A methionine at the very start of the target's chain marks one side of this site, which runs across a leucine-bearing loop to a helix carrying lysine and arginine. The target is a PTS sugar transporter from Turicibacter, possibly just one domain, and the binder is an antibody Fv.

Target: MRMYQIKFHSIEDVKAFVNIANHYGYEIQLQRDAYQVDAKSILGVLSLGIGVPMTVLAYTLNASALKRELTSYLI

Starting design: VH: EVQLLESGGGLVQPGGSLRLSCAASGFTFRHADMSWVRQAPGKGLELVSDINSKDDDYATYYSDSVKDRFTISRDDSKNTLYLQMNSLRAEDTAVYYCTVTDDDDDVYWGQGTLVTVSS VL: DIQLTQSPSSLSASVGDRVTITCRASQSSKYKMGNALHWYQQKPGKAPKLLIYRASNLESGVPSRFSGSGSGTDFTLTISSLQPEDFATYYCQHFLEQPYTFGGGTKVEIK

Predicted complex (target, then binder):
Amino acid sequence: MRMYQIKFHSIEDVKAFVNIANHYGYEIQLQRDAYQVDAKSILGVLSLGIGVPMTVLAYTLNASALKRELTSYLI
Amino acid sequence: EVQLLESGGGLVQPGGSLRLSCAASGFTFRHADMSWVRQAPGKGLELVSDINSKDDDYATYYSDSVKDRFTISRDDSKNTLYLQMNSLRAEDTAVYYCTVTDDDDDVYWGQGTLVTVSS
Amino acid sequence: DIQLTQSPSSLSASVGDRVTITCRASQSSKYKMGNALHWYQQKPGKAPKLLIYRASNLESGVPSRFSGSGSGTDFTLTISSLQPEDFATYYCQHFLEQPYTFGGGTKVEIK
């Protein structure tokens, strides 16, 4: 599994991120503290907030393509 | 077609050193994760070391059994994976496989190269 | 490190039998295992090959008699009707946290 630290600055960032996550067949989770939501669900991702560090959990061996699309959100 | 060809195996004395190579083709090497997996005679598979793609900053991981003795590296310009093995022990005797995971999550294996550590 | 326990370590079965192999993960991670597990087949004298990816997905070219199931800590590989070419050793591998360790293997022998 691959893990990346990300941060959103706006609702537009969240919408773009969810769209990116939906390009992939493997499970992608987004975690903040004890909360873990489906990264492919706009409502789930919004529930974690904006402007706070979060962890992307990509349930695959190789997430290189995903990481390339997440560049603008990486911290 | 993905192709992986290991080389550099052989007979070496305990405490010796050996360098394995894996020549790769048929995929975009810089986006691939690479690993060494070994299998002692009559035994199961053991992960030796991982090296991540360029996209994941070439991060490296080692099993506890080889940490500080083995060094994984890659040369993306030559499509080649390496394993430098130092301070070899009898328990390092195995067939060493090169493996690749592409960004579609397919896993491919080389044919293996035999390393024998014996006095 | 996550440990994978396969069972049985070996089995003998007749052609046409249904064969079930299990892989159990230790719960040493703060992350859920989910479907973070692959199955490999290794025939004698050959390198392993990927059989099932992400617990339940059949690799291209693998016969439909193979199936995988499970999530969390318990995973199962099933061969619905064993064929002579299925004589091999089967390994699970997790990909939750590095190092991505393997199970001890299950040797399947045809009677």

All structures and outcomes here are computed, and no affinity is measured. Numbering is sequential along each chain. Binder residues are marked heavy-chain or light-chain, and unmarked residues belong to the target.

## Round 1

Heavy-chain M34L appears to boost predicted binding and becomes the current lead. Neither side chain makes steady contact with the target, so the effect is presumably indirect. Elsewhere, heavy-chain D103 gains a hydrogen bond to the A65 backbone.

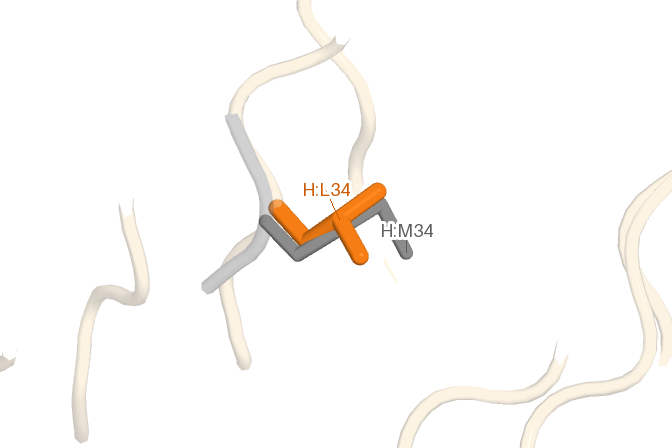
Heavy-chain M34L, old side chain gray and new orange, with no target residue (blue in other close-ups) near enough to draw. The close-ups each come from a single predicted structure, whose polar contacts are dashed; some don't hold up in repeat predictions, and the text doesn't count them.

## Round 2

With heavy-chain H31E + light-chain Y100L, the modelled association seems to deteriorate. The glutamate forms a salt bridge with R68 but gives up the histidine's packing there and its backbone bond to S64. The leucine cannot make the tyrosine's hydrogen bonds to M1 and R2, and only grazes L61. Either swap could be responsible.

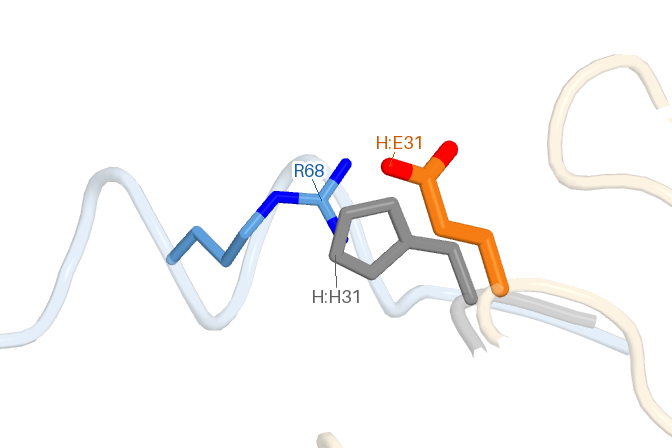
Heavy-chain H31E beside R68.

## Round 3

Predicted affinity following heavy-chain S53L + V107P turns out much lower. Leucine replaces the serine's hydrogen bond to S64 with simple packing, and proline loses a faint contact with L61. Heavy-chain H31 also loses its hydrogen bond to R68. A small polar partner may suit S64 better, though the proline could also distort CDR-H3.

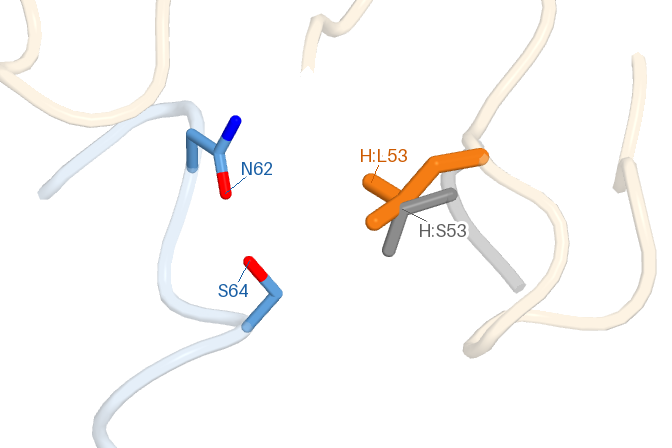
Heavy-chain S53L with N62 and S64.

## Round 4

Light-chain Y31K + R54K + F95L appears to compromise predicted binding severely. The original residues rest against M1, M3 and L57 (tyrosine), Y26 (arginine), and Y59, T60 and L61 (phenylalanine). Removing both aromatic rings plausibly strips much nonpolar contact, but the variant cannot be placed reliably, so its own contacts are unknown.

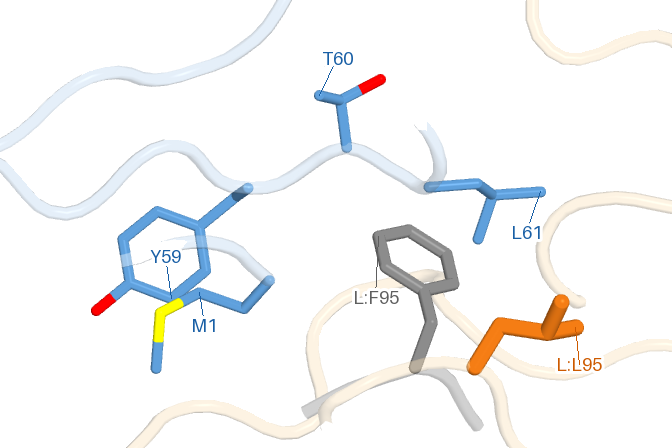
Light-chain F95L with M1, Y59, T60 and L61.

## Round 5

With heavy-chain D33T + light-chain Y100M, the computed association seems to weaken. Threonine trades the aspartate's salt bridge with R2 for a hydrogen bond to the L61 backbone. Methionine still packs against L61 but drops the tyrosine's bonds to M1 and R2. R2 thus loses partners on both chains, which may explain the decline.

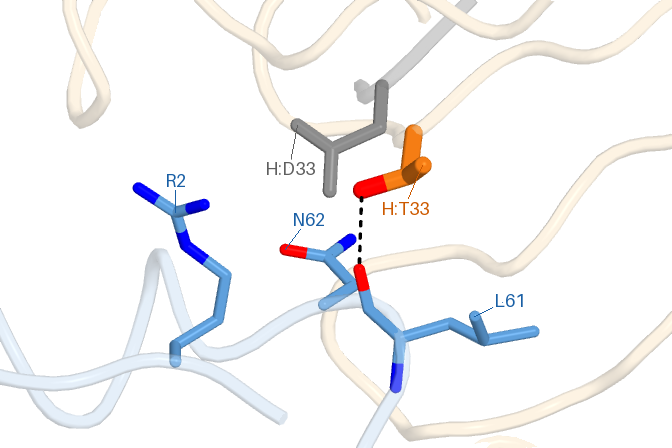
Heavy-chain D33T with R2, L61 and N62.

## Round 6

Expected affinity following heavy-chain A32V + D102Y + light-chain F95M comes out far lower. Valine, like alanine, only brushes N62, while tyrosine loses the aspartate's backbone bond to that residue. Methionine keeps the backbone pairing with M1 and contact with L61, but no longer covers Y59 and T60. A flat ring may fit this surface better, although no swap is isolated.

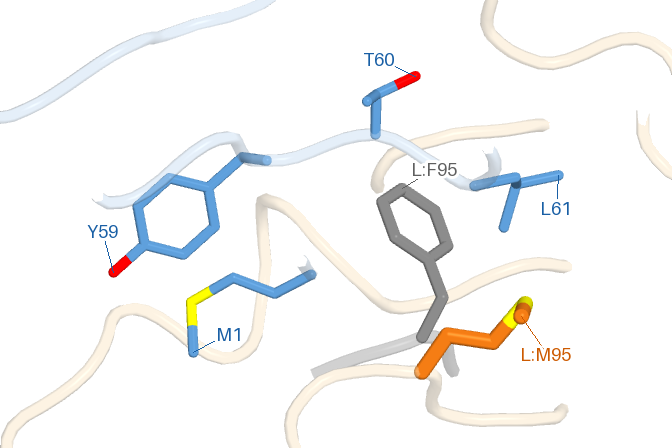
Light-chain F95M with M1, Y59, T60 and L61.

## Round 7

Heavy-chain R30I + D33S + T101V appears to strengthen predicted binding, and all three swaps enter the current lead. Neither arginine nor isoleucine contacts the target steadily. Serine stays against N62 but gives up the R2 salt bridge, so that bridge is dispensable here. Valine keeps the threonine's contacts with L61 and N62, and its extra methyl may suit L61 better than a hydroxyl does. The contacts alone do not explain the gain.

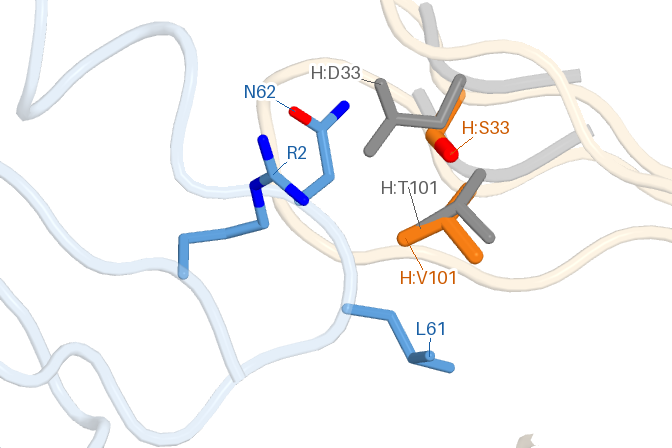
Heavy-chain T101V and D33S with R2, L61 and N62.

## Round 8

With heavy-chain N52D + light-chain K32P, the modelled association seems to hold, and the current lead stays. Aspartate turns a marginal contact with R2 into a salt bridge, but heavy-chain D56 loses its own, suggesting an exchange of partners. Proline preserves the lysine's backbone bond to Y59.

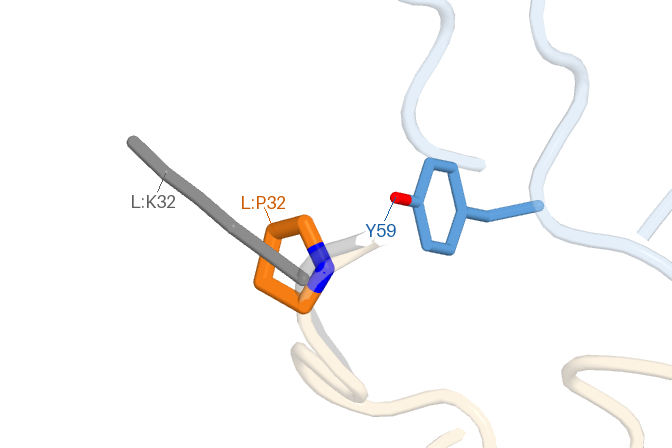
Light-chain K32P beside Y59.

## Round 9

Predicted affinity following heavy-chain H31L + light-chain K32L + L96I turns out much lower. All of the histidine's contact with R68 disappears, though the backbone bonds to N62 and S64 survive. Light-chain L32 still bonds to Y59. Isoleucine keeps touching Y59 but loses both packing and backbone pairing with M1. The design lets go at both ends of the site, and either loss may matter.

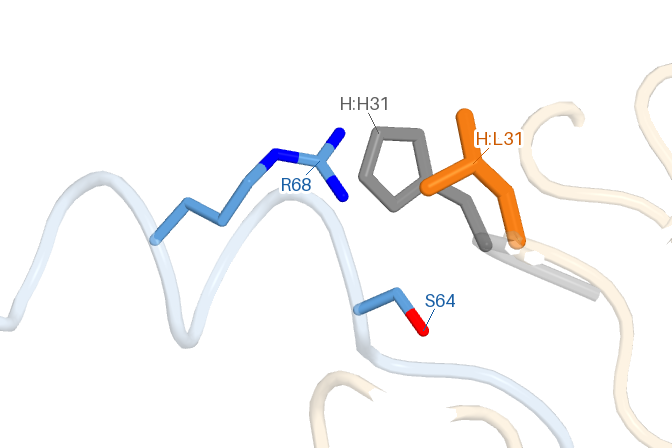
Heavy-chain H31L with S64 and R68.

## Round 10

Heavy-chain N52D + K54I + light-chain K32P appears neutral for predicted binding and is not kept. The aspartate again takes over R2 from heavy-chain D56, and the proline retains the Y59 bond. Heavy-chain position 54 has no steady target contact as lysine or isoleucine, which fits its apparent tolerance.

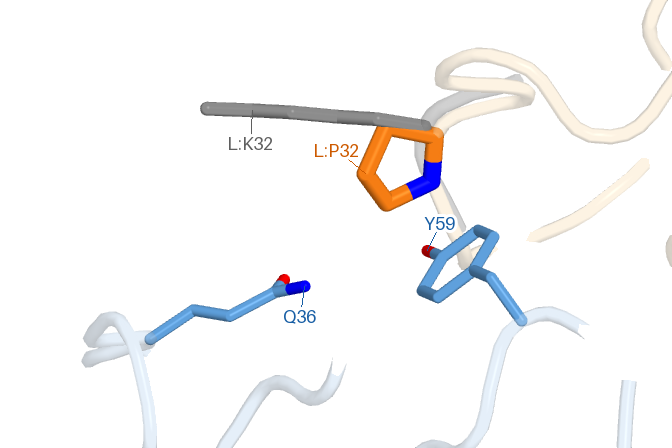
Light-chain K32P with Q36 and Y59.

## Round 11

With heavy-chain S53D + V101A + D105W, the computed association seems to deteriorate sharply. Aspartate loses the serine's bond to S64, and alanine is left barely reaching L61, without the valine's hold on N62. Tryptophan exchanges contacts with Y26 and a hydrogen bond to T60 for packing along Y59, T60 and L61. The binder shifts, perhaps to accommodate that bulk, and heavy-chain H31 comes away from R68.

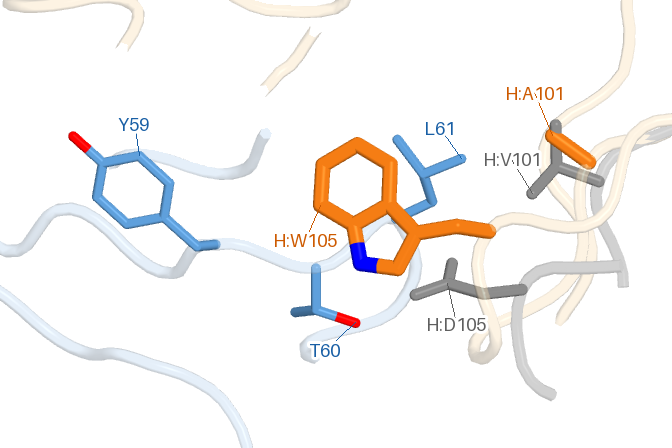
Heavy-chain D105W and V101A with Y59, T60 and L61, the old binder overlaid on the new pose.

## Round 12

Expected affinity following light-chain K32P + E97L is essentially unchanged, so the current lead stands. The Y59 bond persists, as it should if only the backbone supplies it. Leucine skims M1 and M3 where glutamate made no steady contact, apparently too lightly to help.

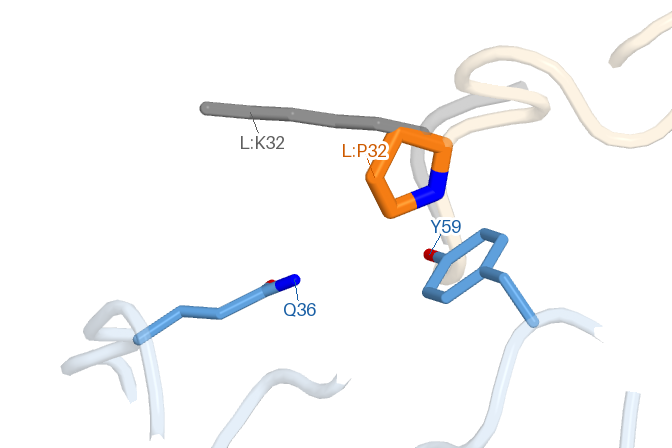
Light-chain K32P with Q36 and Y59.

## Round 13

Heavy-chain D57W + D103Q + D105S appears to leave predicted binding level and is not carried forward. Tryptophan gives up the K67 salt bridge. Glutamine replaces the R68 salt bridge with a hydrogen bond and loses the A65 contact, while serine keeps the T60 bond but leaves Y26. These charges seem expendable, although new contacts with L61, Q36 and Y59 elsewhere may compensate.

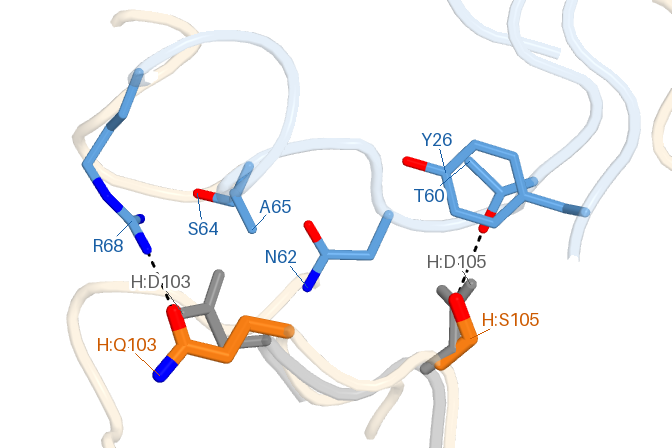
Heavy-chain D103Q and D105S with Y26, T60, N62, S64, A65 and R68.

## Round 14

With heavy-chain N52D + light-chain G34R, the modelled association seems to improve, and both swaps join the current lead. Where glycine made no steady contact, arginine forms a salt bridge with E27, hydrogen-bonds to Q29 and lies against Q29 and Y59. The aspartate repeats the exchange at R2 seen in neutral rounds, so the arginine is the likelier source of the gain.

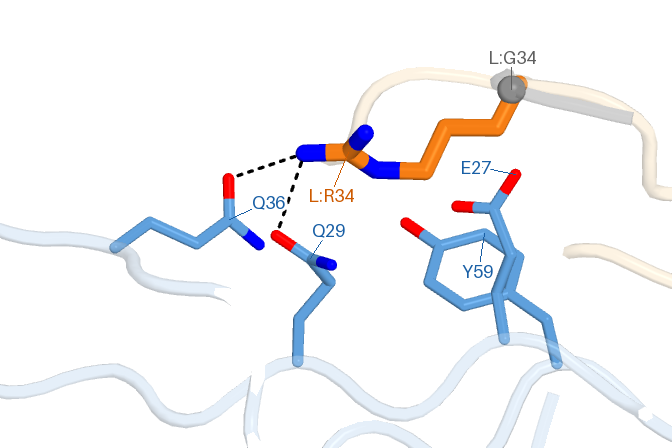
Light-chain G34R with E27, Q29, Q36 and Y59.

## Round 15

Predicted affinity following heavy-chain D52Q turns out about the same, and the aspartate stays. Glutamine merely rests against R2, but heavy-chain D56 recovers its salt bridge there. R2 seems equally well served from either position.

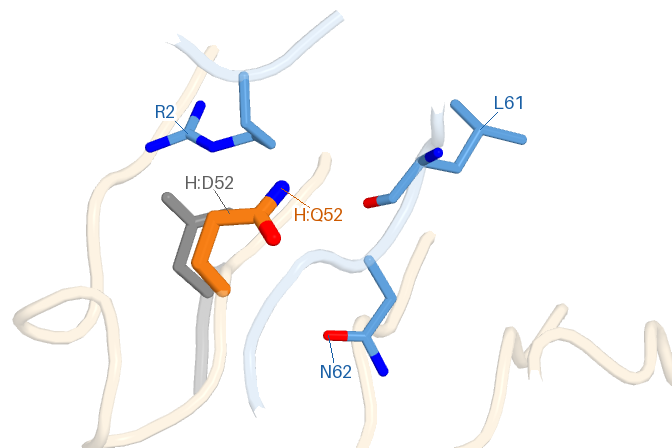
Heavy-chain D52Q with R2, L61 and N62.

## Round 16

Heavy-chain I30S + light-chain R34G appears to compromise predicted binding. Returning to glycine leaves only a trace of the arginine's contacts with E27, Q29 and Y59, supporting the reading of round 14. Serine, like isoleucine, has no steady target contact, but it could contribute indirectly, since neighboring heavy-chain H31 loses its hydrogen bond to R68.

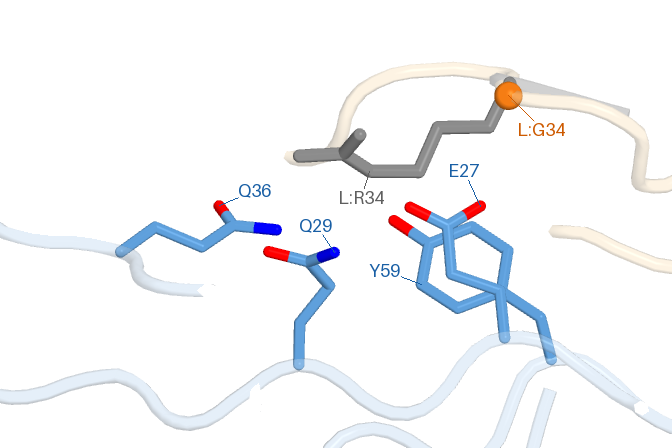
Light-chain R34G with E27, Q29, Q36 and Y59.

## Round 17

With heavy-chain S33K + light-chain Y100L, the computed association seems to hold, and neither swap is kept. Lysine stays against N62 but puts a positive charge near R2, perhaps offset by the returning salt bridge from heavy-chain D56. Leucine loosens the contact with L61. The tyrosine has already lost its hydrogen bonds in the current lead, which may be why replacing it seems cheaper than in round 2.

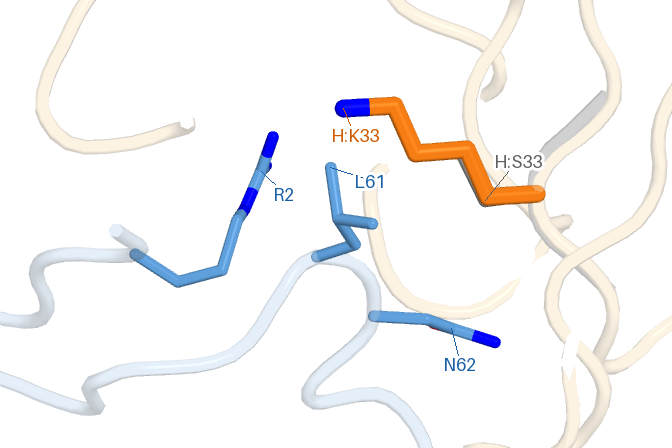
Heavy-chain S33K with R2, L61 and N62.

## What the predictions favor

The best design comes from round 14 and carries heavy-chain R30I + D33S + M34L + N52D + T101V and light-chain G34R. It is predicted to bind far better than the start, with a confidently modelled interface.

Final design: VH: EVQLLESGGGLVQPGGSLRLSCAASGFTFIHASLSWVRQAPGKGLELVSDIDSKDDDYATYYSDSVKDRFTISRDDSKNTLYLQMNSLRAEDTAVYYCTVVDDDDDVYWGQGTLVTVSS VL: DIQLTQSPSSLSASVGDRVTITCRASQSSKYKMRNALHWYQQKPGKAPKLLIYRASNLESGVPSRFSGSGSGTDFTLTISSLQPEDFATYYCQHFLEQPYTFGGGTKVEIK

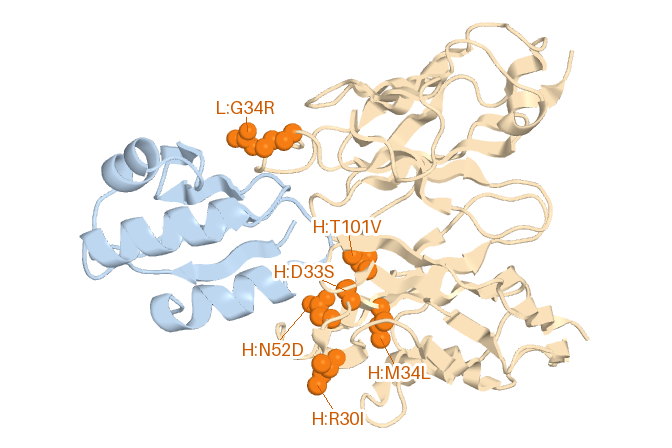
The final complex, with the target pale blue, the binder pale orange and side chains that differ from the start as orange spheres.

Because most swaps come in groups, these preferences are largely inferred. Around M1, M3, L57 and Y59 to L61, the predictions favor aromatic rings at light-chain 31 and 95 and leucine at light-chain 96. Beside that patch, a long, positive arginine at light-chain 34 reaches E27 and Q29. Heavy-chain V101 supplies a compact nonpolar fit against L61 and N62, and leucine is favored at heavy-chain 34 despite making no steady contact.

Along the helix, the predictions favor histidine at heavy-chain 31 for R68 and a small hydrogen-bonding serine at heavy-chain 53 for S64. Aspartates at heavy-chain 55 and 56, never varied, complement K67 and R68, and R2 accepts an acidic partner at heavy-chain 52 or 56. Light-chain 32, which binds through its backbone, tolerates proline.

The changes to avoid are those seen in the largest predicted losses: removing the rings at light-chain 31 and 95, disturbing the backbone pairing with M1, breaking the histidine and serine contacts on the helix, shrinking heavy-chain 101, or placing bulky aromatics at heavy-chain 102 and 105.